The binder covers a patch of a bacterial HIT domain-containing protein that combines a short helix near the N-terminus, several loops and the strands between them. This surface mixes aromatic and aliphatic side chains with charged groups and exposed backbone. The binder is a helical miniprotein of 92 residues.

Target sequence: MTDCFVCTKHKTLSPDLAMNIDGYNDFVVAHAPDRTADSTNLIGTLIIEPRVHVQNWSELNPQQAAQLWSLIGRVTGTLYAHSQIEHVYTWVFGDAVSHLHVWLMPRYKGTPREYWGIKVSEWPEAPKGGQVQMASFIKELNALTSKAETA

Starting binder sequence: GELEKALEKIIKIFPPEKRKMARQMLRQYKQMLRDAAQSDDEDELRAMYFEIDYLLFLIFAEAMPAVKSDEDKREVDELMRELDREYQRLRQ

Computed backbone of the complex, before any changes:
């Protein structure tokens, strides 16, 4: 509780892996980390978290809840602006990590139906990579976010 | 066995004031692996794997600031590979 590792992550997260979205300073949008030896991380997998430590949706006040859903919509729209993404899944699990976190998972164009849904990261030809590829993708999203803000 | 030995080594990397929380998170990790081993539902397992991956990342990300030498960093990398092997075995 007082030593929540997600709260600590928010203070130490590399800016290269976080999206910059004005007006949502109470939240963090970052690429999901790649901690597996085989680099199975699907590029574009994002995690959205409130900075305040809450365990689930019911612990957010109405303003926080409204901001979170607005942010999810903005980030989802940015992902859809990417020319290679055809669908975005939104999931909340919470089985292991109690700090509220929302997963956004892109489905790339050409993904066979057998990999739709929770299997989306298992398509062998899906874009996967490590820190360099993740940072490059975040930079791409930040550019798309800036364009959408001025459109 | 080998997993318990790796987990104890990971705890020692943490500053003393964070070791209680690290133990709690590592116990949660072990419980999640046990639960995954008992599941025969592939979609449940996939959802659990996203959470297990994130939990493991958070544990190591909290530990890394205390890693001061190249030897300690290599040891953390080895422990990470050990845990990843266990995780990959369960995904089969």
């Amino acid at each position: 509780m007082t030593d929540c590792f997600v709260c600590t992550k928010h203070k130490t997260l590399s800016p290269d892996l976080a999206m910059n979205i004005d007006g949502y300073n109470d939240f963090v949008v970052a690429h999901a980390p790649d901690r597996t030896a085989d680099s199975t991380n699907l590029i574009g997998t994002l995690i959205i978290e409130p900075r305040v430590h809450v365990q689930n949706w019911s612990e957010l006040n109405p303003q926080q809840a409204a901001q979170l859903w607005s942010l999810i919509g903005r980030v989802t729209g940015t992902l859809y602006a990417h020319s290679q993404i055809e669908h975005v899944y939104t999931w909340v699990f919470g089985d292991a990590v109690s700090h509220l976190h929302v997963w956004l998972m892109p489905r790339y164009k050409g993904t066979p139906r057998e990999y739709w849904g929770i299997k989306v990261s298992e398509w062998p030809e899906a874009p996967k990579g490590g820190q360099v590829q993740m940072a490059s993708f975040i930079k791409e999203l930040n550019a798309l976010t800036s364009k959408a803000e001025t459109a | 066995g080998e997993l318990e030995k790796a987990l104890e080594k990971i705890i020692k990397i943490f500053p003393p004031e964070k070791r209680k929380m690290a133990r709690q998170m590592l116990r949660q990790y072990k419980q999640m692996l046990r639960d995954a081993a008992q599941s025969d539902d592939e979609d449940e397992l996939r959802a659990m794997y996203f959470e297990i991956d994130y939990l493991l990342f958070l544990i190591f990300a909290e530990a890394m600031p205390a890693v001061k030498s190249d030897e300690d960093k290599r040891e953390v990398d080895e422990l990470m590979r050990e845990l990843d092997r266990e995780y990959q075995r369960l995904r089969q």

All structures here are predictions, and each effect on binding is computed from the modelled interface rather than measured. Every mutant is built on and compared with the template, the best design so far, beginning with the starting binder. Replacements always refer to the binder.

## Mutant 1

Problem: What does M25G/A47D/L55F/D84S, spread over helices 2, 3 and 4, do to the starting binder?

Solution: It is predicted to diminish binding severely, and the template stays. In the template, binder Met25 rests on target Phe5, binder Ala47 on target Phe93, and binder Leu55 on target Ala96 and Val97. The mutant cannot be placed reliably on the target. Removing a side chain, adding charge beside a ring and enlarging a packed residue could each contribute.

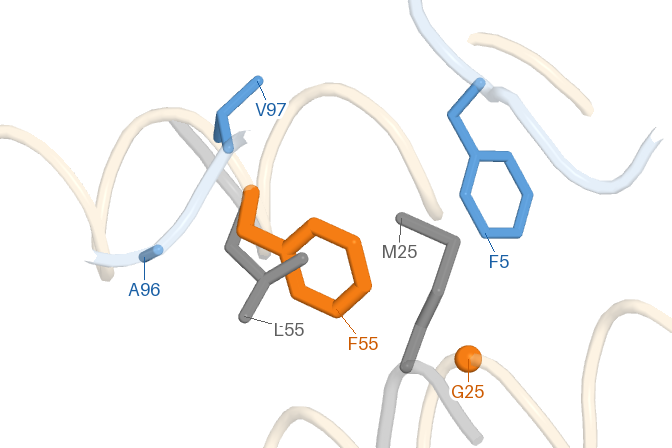
L55F and M25G are shown with target Phe5, Ala96 and Val97, with old side chains gray, new ones orange and target residues blue. These views use one predicted model apiece and draw its polar contacts as dashes; the text follows the consensus of the predictions, so the two can differ.

## Mutant 2

Problem: How does M25I/M32H/A47F/Q88H, in the same three helices, fare?

Solution: The modelled interface deteriorates, so the template is kept. Binder Phe47 reaches target Ile118 as well as Phe93, and binder Ile25 still meets target Phe5. However, binder His32 loses methionine's contact with target Asp95, and binder Gln28 loses its hydrogen bond to that residue's backbone. No single replacement can be blamed.

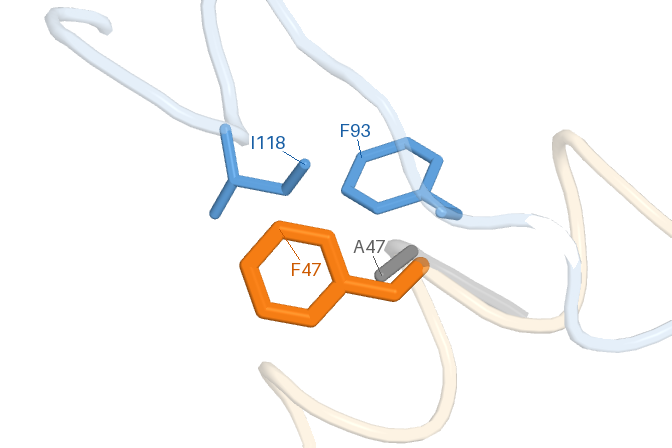
A47F is shown with target Phe93 and Ile118.

## Mutant 3

Problem: What follows from R46H in helix 3?

Solution: R46H is predicted to boost binding and enters the template. Binder Arg46 forms a salt bridge with target Glu122 but lies near the like charge of target Lys119. Histidine gives up the bridge while still packing against target Ile118, Lys119 and Glu122, and binder Glu42 now pairs with that lysine. Relief of repulsion is a plausible explanation.

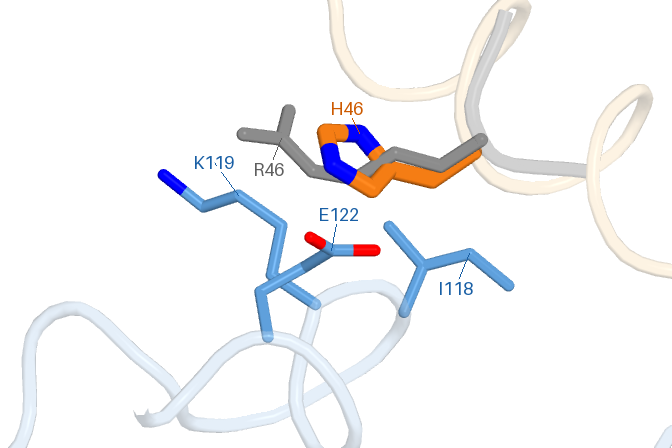
R46H is shown with target Ile118, Lys119 and Glu122.

## Mutant 4

Problem: Does M21Q in helix 2 change the prediction?

Solution: It is predicted to be tolerated, without gain, and is not adopted. Binder Met21 lies against target Asp3 and Phe5. Glutamine hydrogen-bonds to the backbone of both and contacts target Cys4 and Phe5, apparently an even exchange of nonpolar for polar contact.

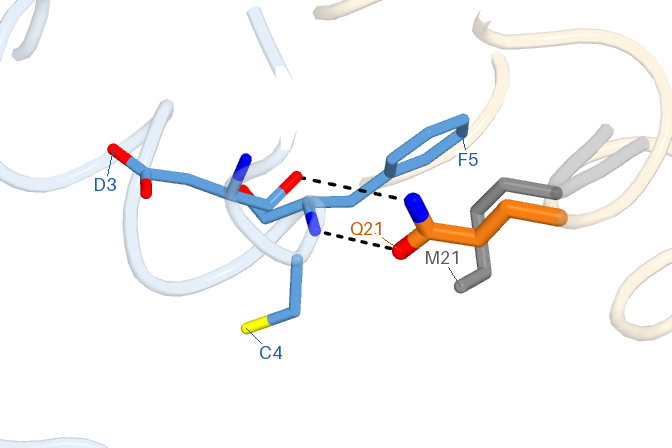
M21Q is shown with target Asp3, Cys4 and Phe5.

## Mutant 5

Problem: What is the effect of H46F/A47H/L56V/F60L, all in helix 3?

Solution: The combination is predicted to be very damaging and is discarded. Binder Phe46 keeps histidine's neighbours, and binder His47 adds a hydrogen bond to target Asp95. But binder Leu60 no longer reaches target Thr36, and binder Arg81 loses its salt bridge to target Asp38. A looser hold on this loop may outweigh the additions.

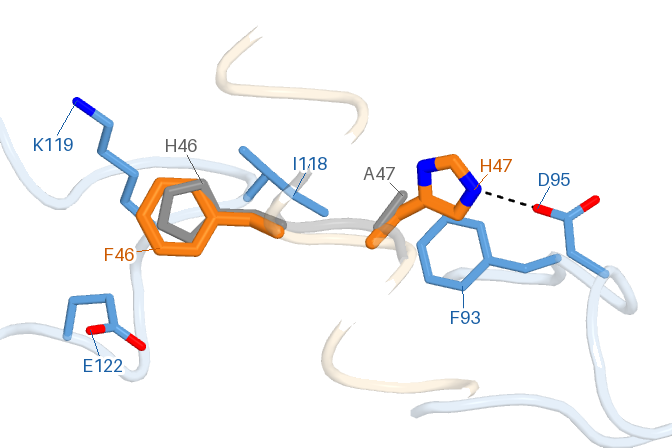
H46F and A47H are shown with target Phe93, Asp95, Ile118, Lys119 and Glu122.

## Mutant 6

Problem: How does helix 3 respond to I59V/F60Y/A61Q/A66S?

Solution: The modelled interface improves, and all four replacements join the template. Binder Phe60 touches only target Thr36, whereas Tyr60 lies along target Arg35, Thr36 and Ala37 and hydrogen-bonds to the Ala37 backbone. Binder Gln61 grazes target Pro33 and Asp34, while binder Val59 and Ser66 make little or no contact. Tyrosine is the likeliest contributor, though this mutant does not isolate it.

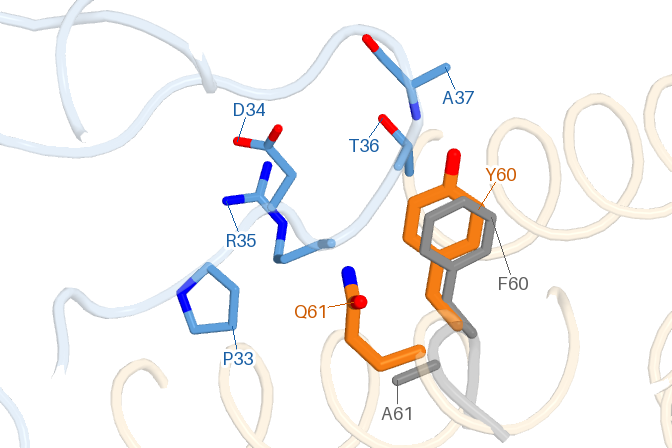
F60Y and A61Q are shown with the target loop from Pro33 to Ala37.

## Mutant 7

Problem: What happens with E17Y/H46S/F57R/R91E, across helices 2, 3 and 4?

Solution: Predicted binding diminishes, leaving the template unchanged. Binder Ser46 keeps target Ile118 but loses Lys119 and Glu122, and binder Glu91 cannot replace arginine's salt bridge to target Glu122. Binder Arg57 gains hydrogen bonds to target Asn41 and the Pro33 backbone, yet sits near the positive charge of target Arg35. Several of these changes could be costly.

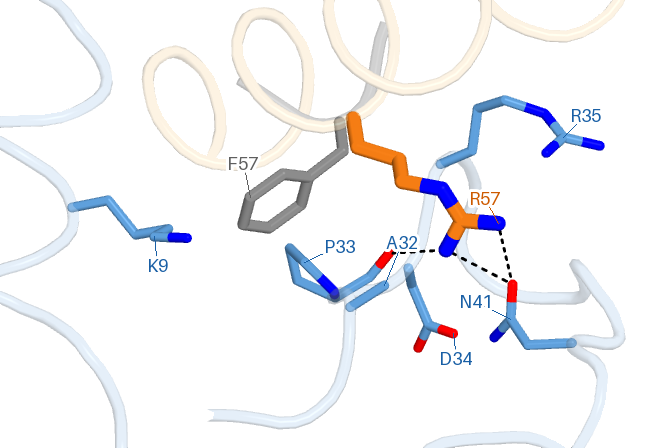
F57R is shown with target Lys9, Ala32, Pro33, Asp34, Arg35 and Asn41.

## Mutant 8

Problem: How does E51D/E62D/D77S/R81D, in helices 3 and 4, compare?

Solution: The modelled interface deteriorates sharply, and the mutant is dropped. Binder Asp51 preserves glutamate's hydrogen bonds to target His101 and the Asp95–Val97 backbone, but loses target Phe93. Binder Asp81 forfeits arginine's salt bridge with target Asp38, and binder Tyr60 loses its bond to target Ala37. Charge reversal near an acidic loop is one suspect among several.

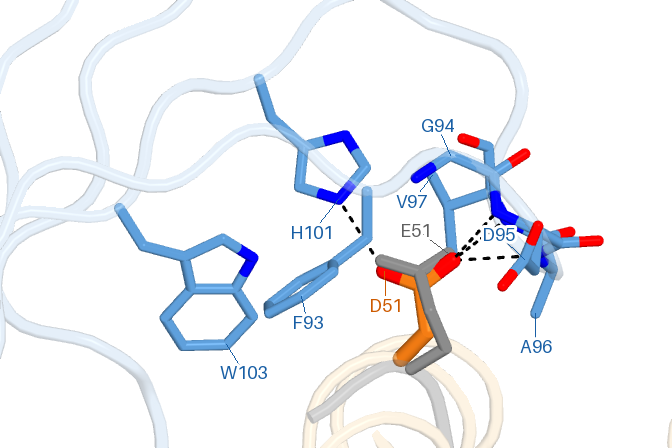
E51D is shown with target Phe93 through Val97, His101 and Trp103.

## Mutant 9

Problem: What does D77E in helix 4 do?

Solution: Predicted binding is essentially unchanged, as is the template. Aspartate and glutamate both merely brush target Ala37, so the extra length seems to offer little.

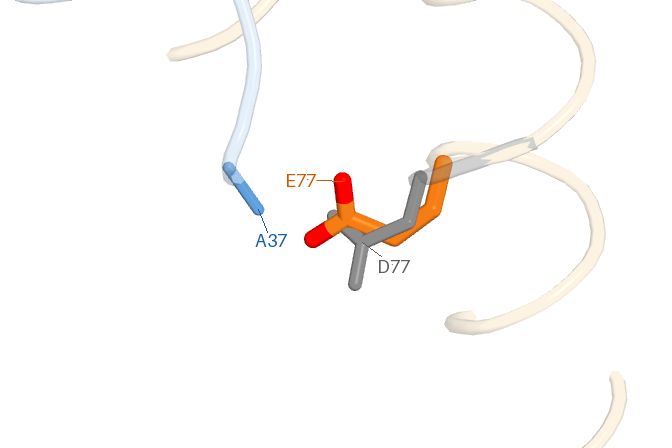
D77E is shown with target Ala37.

## Mutant 10

Problem: And what about the opposite charge, D77K?

Solution: This is predicted to be neutral and is not carried forward. Binder Lys77 makes fuller contact with target Ala37 than aspartate does, but forms no salt bridge. Charge appears unimportant here.

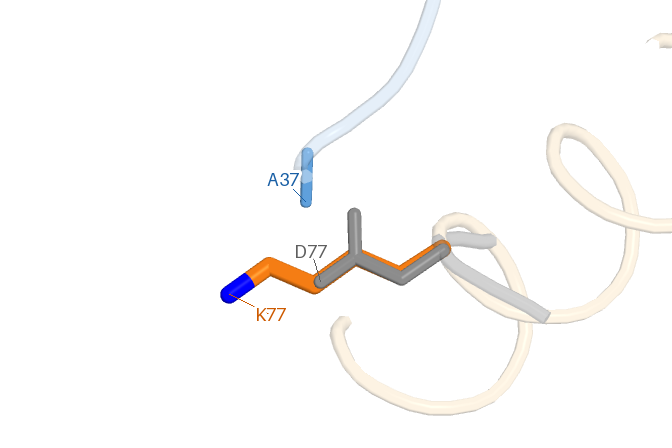
D77K is shown with target Ala37.

## Mutant 11

Problem: What results from D43F/Y49R/M80H/R91Q in helices 3 and 4?

Solution: The set is predicted to diminish binding greatly, so the template stands. Binder Phe43 settles against target Ile118, which aspartate only grazes. Meanwhile binder Arg49 loses tyrosine's faint contact with target Glu122, and binder Gln91 loses the salt bridge to it. Added nonpolar contact apparently fails to offset the losses.

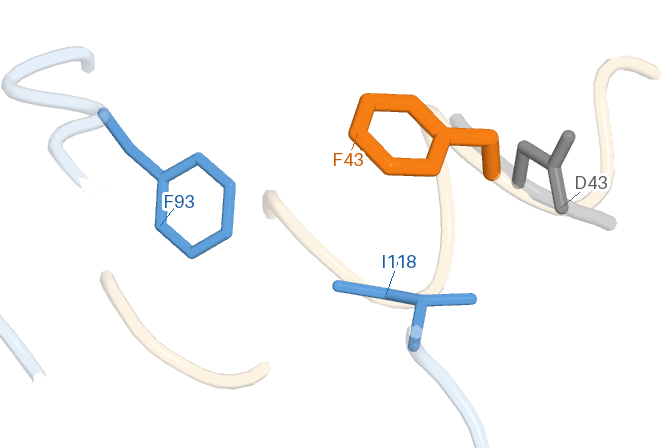
D43F is shown with target Phe93 and Ile118.

## Mutant 12

Problem: What is the effect of V59Y in helix 3?

Solution: V59Y is predicted to be highly damaging, and valine is retained. Tyrosine packs against target Phe5, which valine scarcely reaches, while binder Glu51 loses its packing with target Ala96. These contacts do not explain so large a decline, though the ring may be too bulky here.

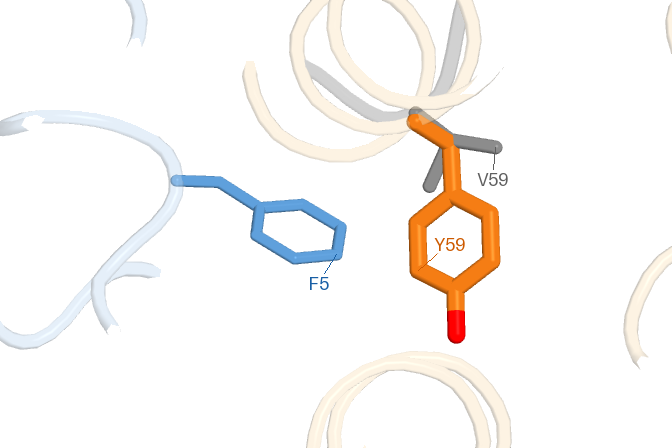
V59Y is shown with target Phe5.

## Mutant 13

Problem: What does R91Q, near the end of helix 4, do alone?

Solution: The modelled interface deteriorates markedly, so arginine stays. Glutamine loses the salt bridge to target Glu122, and binder Leu55 loses contact with target Ala96 and Val97. The bridge may steady the whole binder, consistent with the poorer predictions for mutants 7 and 11, which also lack it.

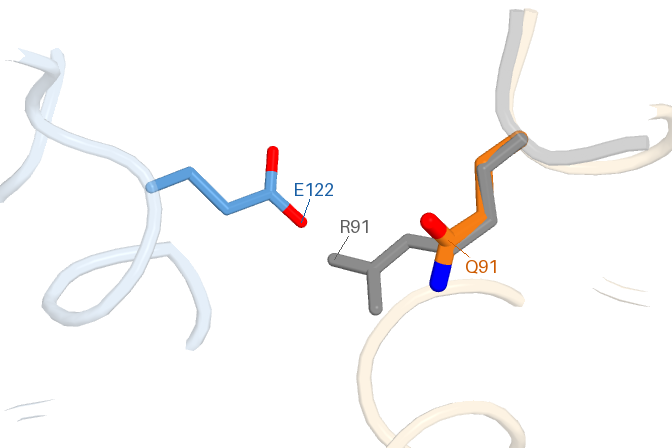
R91Q is shown with target Glu122.

## Mutant 14

Problem: How does the reversion Y60F in helix 3 fare?

Solution: It is predicted to diminish binding, and the template keeps tyrosine. Without the hydroxyl, the hydrogen bond to the target Ala37 backbone disappears, as does steady contact with target Arg35, Thr36 and Ala37. The hydroxyl probably holds the ring against this loop, supporting a role for Tyr60 in mutant 6.

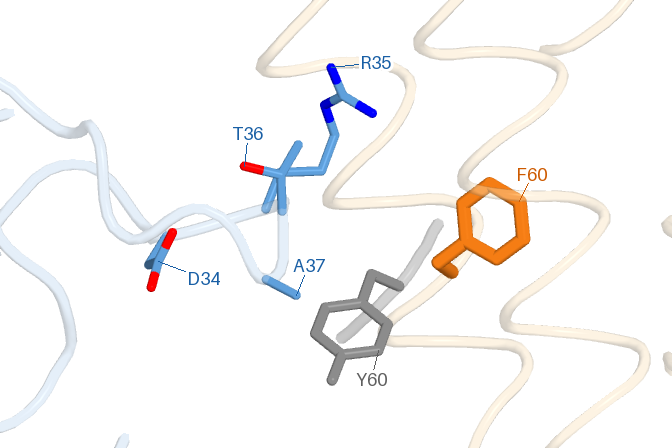
Y60F is shown with target Asp34, Arg35, Thr36 and Ala37.

## Mutant 15

Problem: What follows from F57A in helix 3?

Solution: F57A is predicted to be advantageous and becomes part of the template. Phenylalanine contacts target Lys9, Pro33 and Asp34, whereas alanine meets target Pro33 and Arg35. Binder Tyr54 also regains contact with target Pro33. A small side chain may let the helix sit more comfortably against the loop, although some packing is lost elsewhere.

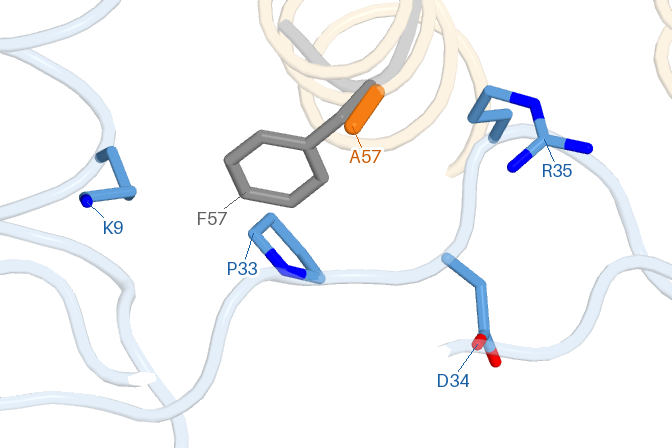
F57A is shown with target Lys9, Pro33, Asp34 and Arg35.

## Mutant 16

Problem: What happens with A22P/M25F/Y54F/L56Y in helices 2 and 3?

Solution: Predicted binding falls steeply, and none of these is kept. Binder Phe54 retains tyrosine's packing, including target Ile47, His101 and Trp103, but cannot hydrogen-bond to target Lys9 and Glu49. Binder Phe25 and Tyr56 keep their predecessors' partners, while proline may distort helix 2. Both the missing hydroxyl and the proline are plausible causes.

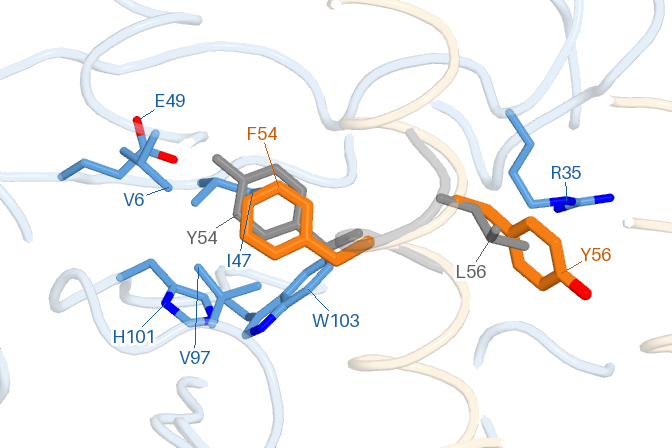
Y54F and L56Y are shown with target Val6, Arg35, Ile47, Glu49, Val97, His101 and Trp103.

## Mutant 17

Problem: How does D77E fare now that the template carries F57A?

Solution: Again it is predicted to be tolerated with no benefit, and aspartate stays. This time glutamate contacts target Ala37 and hydrogen-bonds to its backbone, but that peripheral bond seems to count for little.

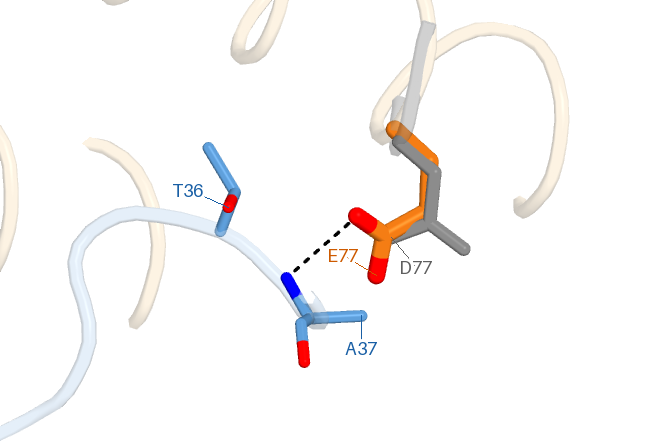
D77E is shown with target Thr36 and Ala37.

## Mutant 18

Problem: What does Y87F in helix 4 do?

Solution: The modelled interface holds level, and the template is kept. Phenylalanine loses tyrosine's glancing contact with target Arg35, while binder Asp77 gains a hydrogen bond to the target Ala37 backbone. This hydroxyl appears dispensable.

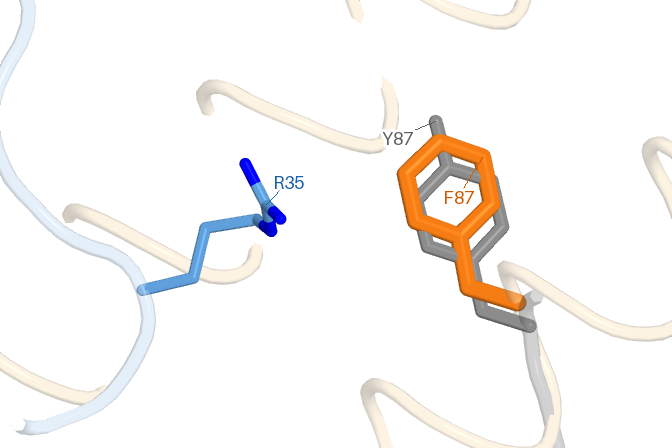
Y87F is shown with target Arg35.

## The final design

The best design is mutant 15, which carries R46H/F57A/I59V/F60Y/A61Q/A66S. Its interface is modelled with confidence, and it is predicted to bind far better than the starting binder.

Final binder sequence: GELEKALEKIIKIFPPEKRKMARQMLRQYKQMLRDAAQSDDEDELHAMYFEIDYLLALVYQEAMPSVKSDEDKREVDELMRELDREYQRLRQ

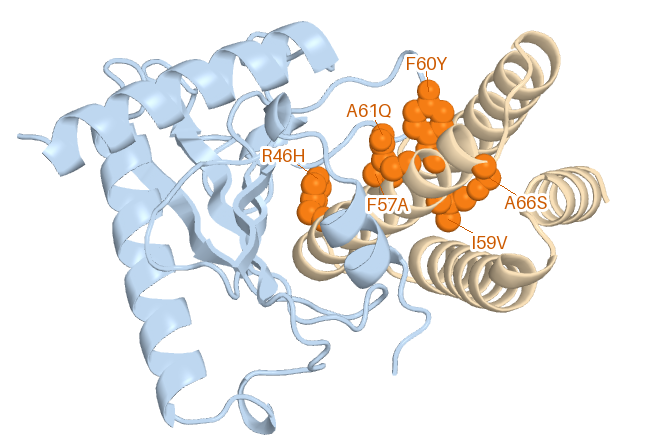
The final complex is shown with the target pale blue, the binder pale orange and side chains that differ from the start as orange spheres.

## What this target wants

The predictions favor an interface centred on binder helix 3. Binder Phe50 covers target Phe93, Trp103, Met105 and Ile118, binder Glu51 bonds to the target Asp95–Val97 backbone, and binder Tyr54 combines ring packing with hydrogen bonds to target Lys9 and Glu49. Binder Phe14, Met21, Met25 and Leu58 surround target Phe5. These roles are read mainly from the structures, since of these positions only 21 is varied alone.

Single replacements give firmer guidance on the binder. The predictions favor histidine over arginine at 46 beside target Lys119, a small residue at 57 against target Pro33, tyrosine at 60 to reach the target Ala37 backbone, and arginine at 91 to pair with target Glu122. Binder positions 21, 77 and 87 accept the alternatives tried.

The predictions argue against a bulky ring at binder position 59 and against removing the hydroxyl at 60 or the positive charge at 91. Less certainly, they discourage proline in helix 2, loss of the binder Tyr54 hydroxyl, and an acid at binder position 81 near target Asp38.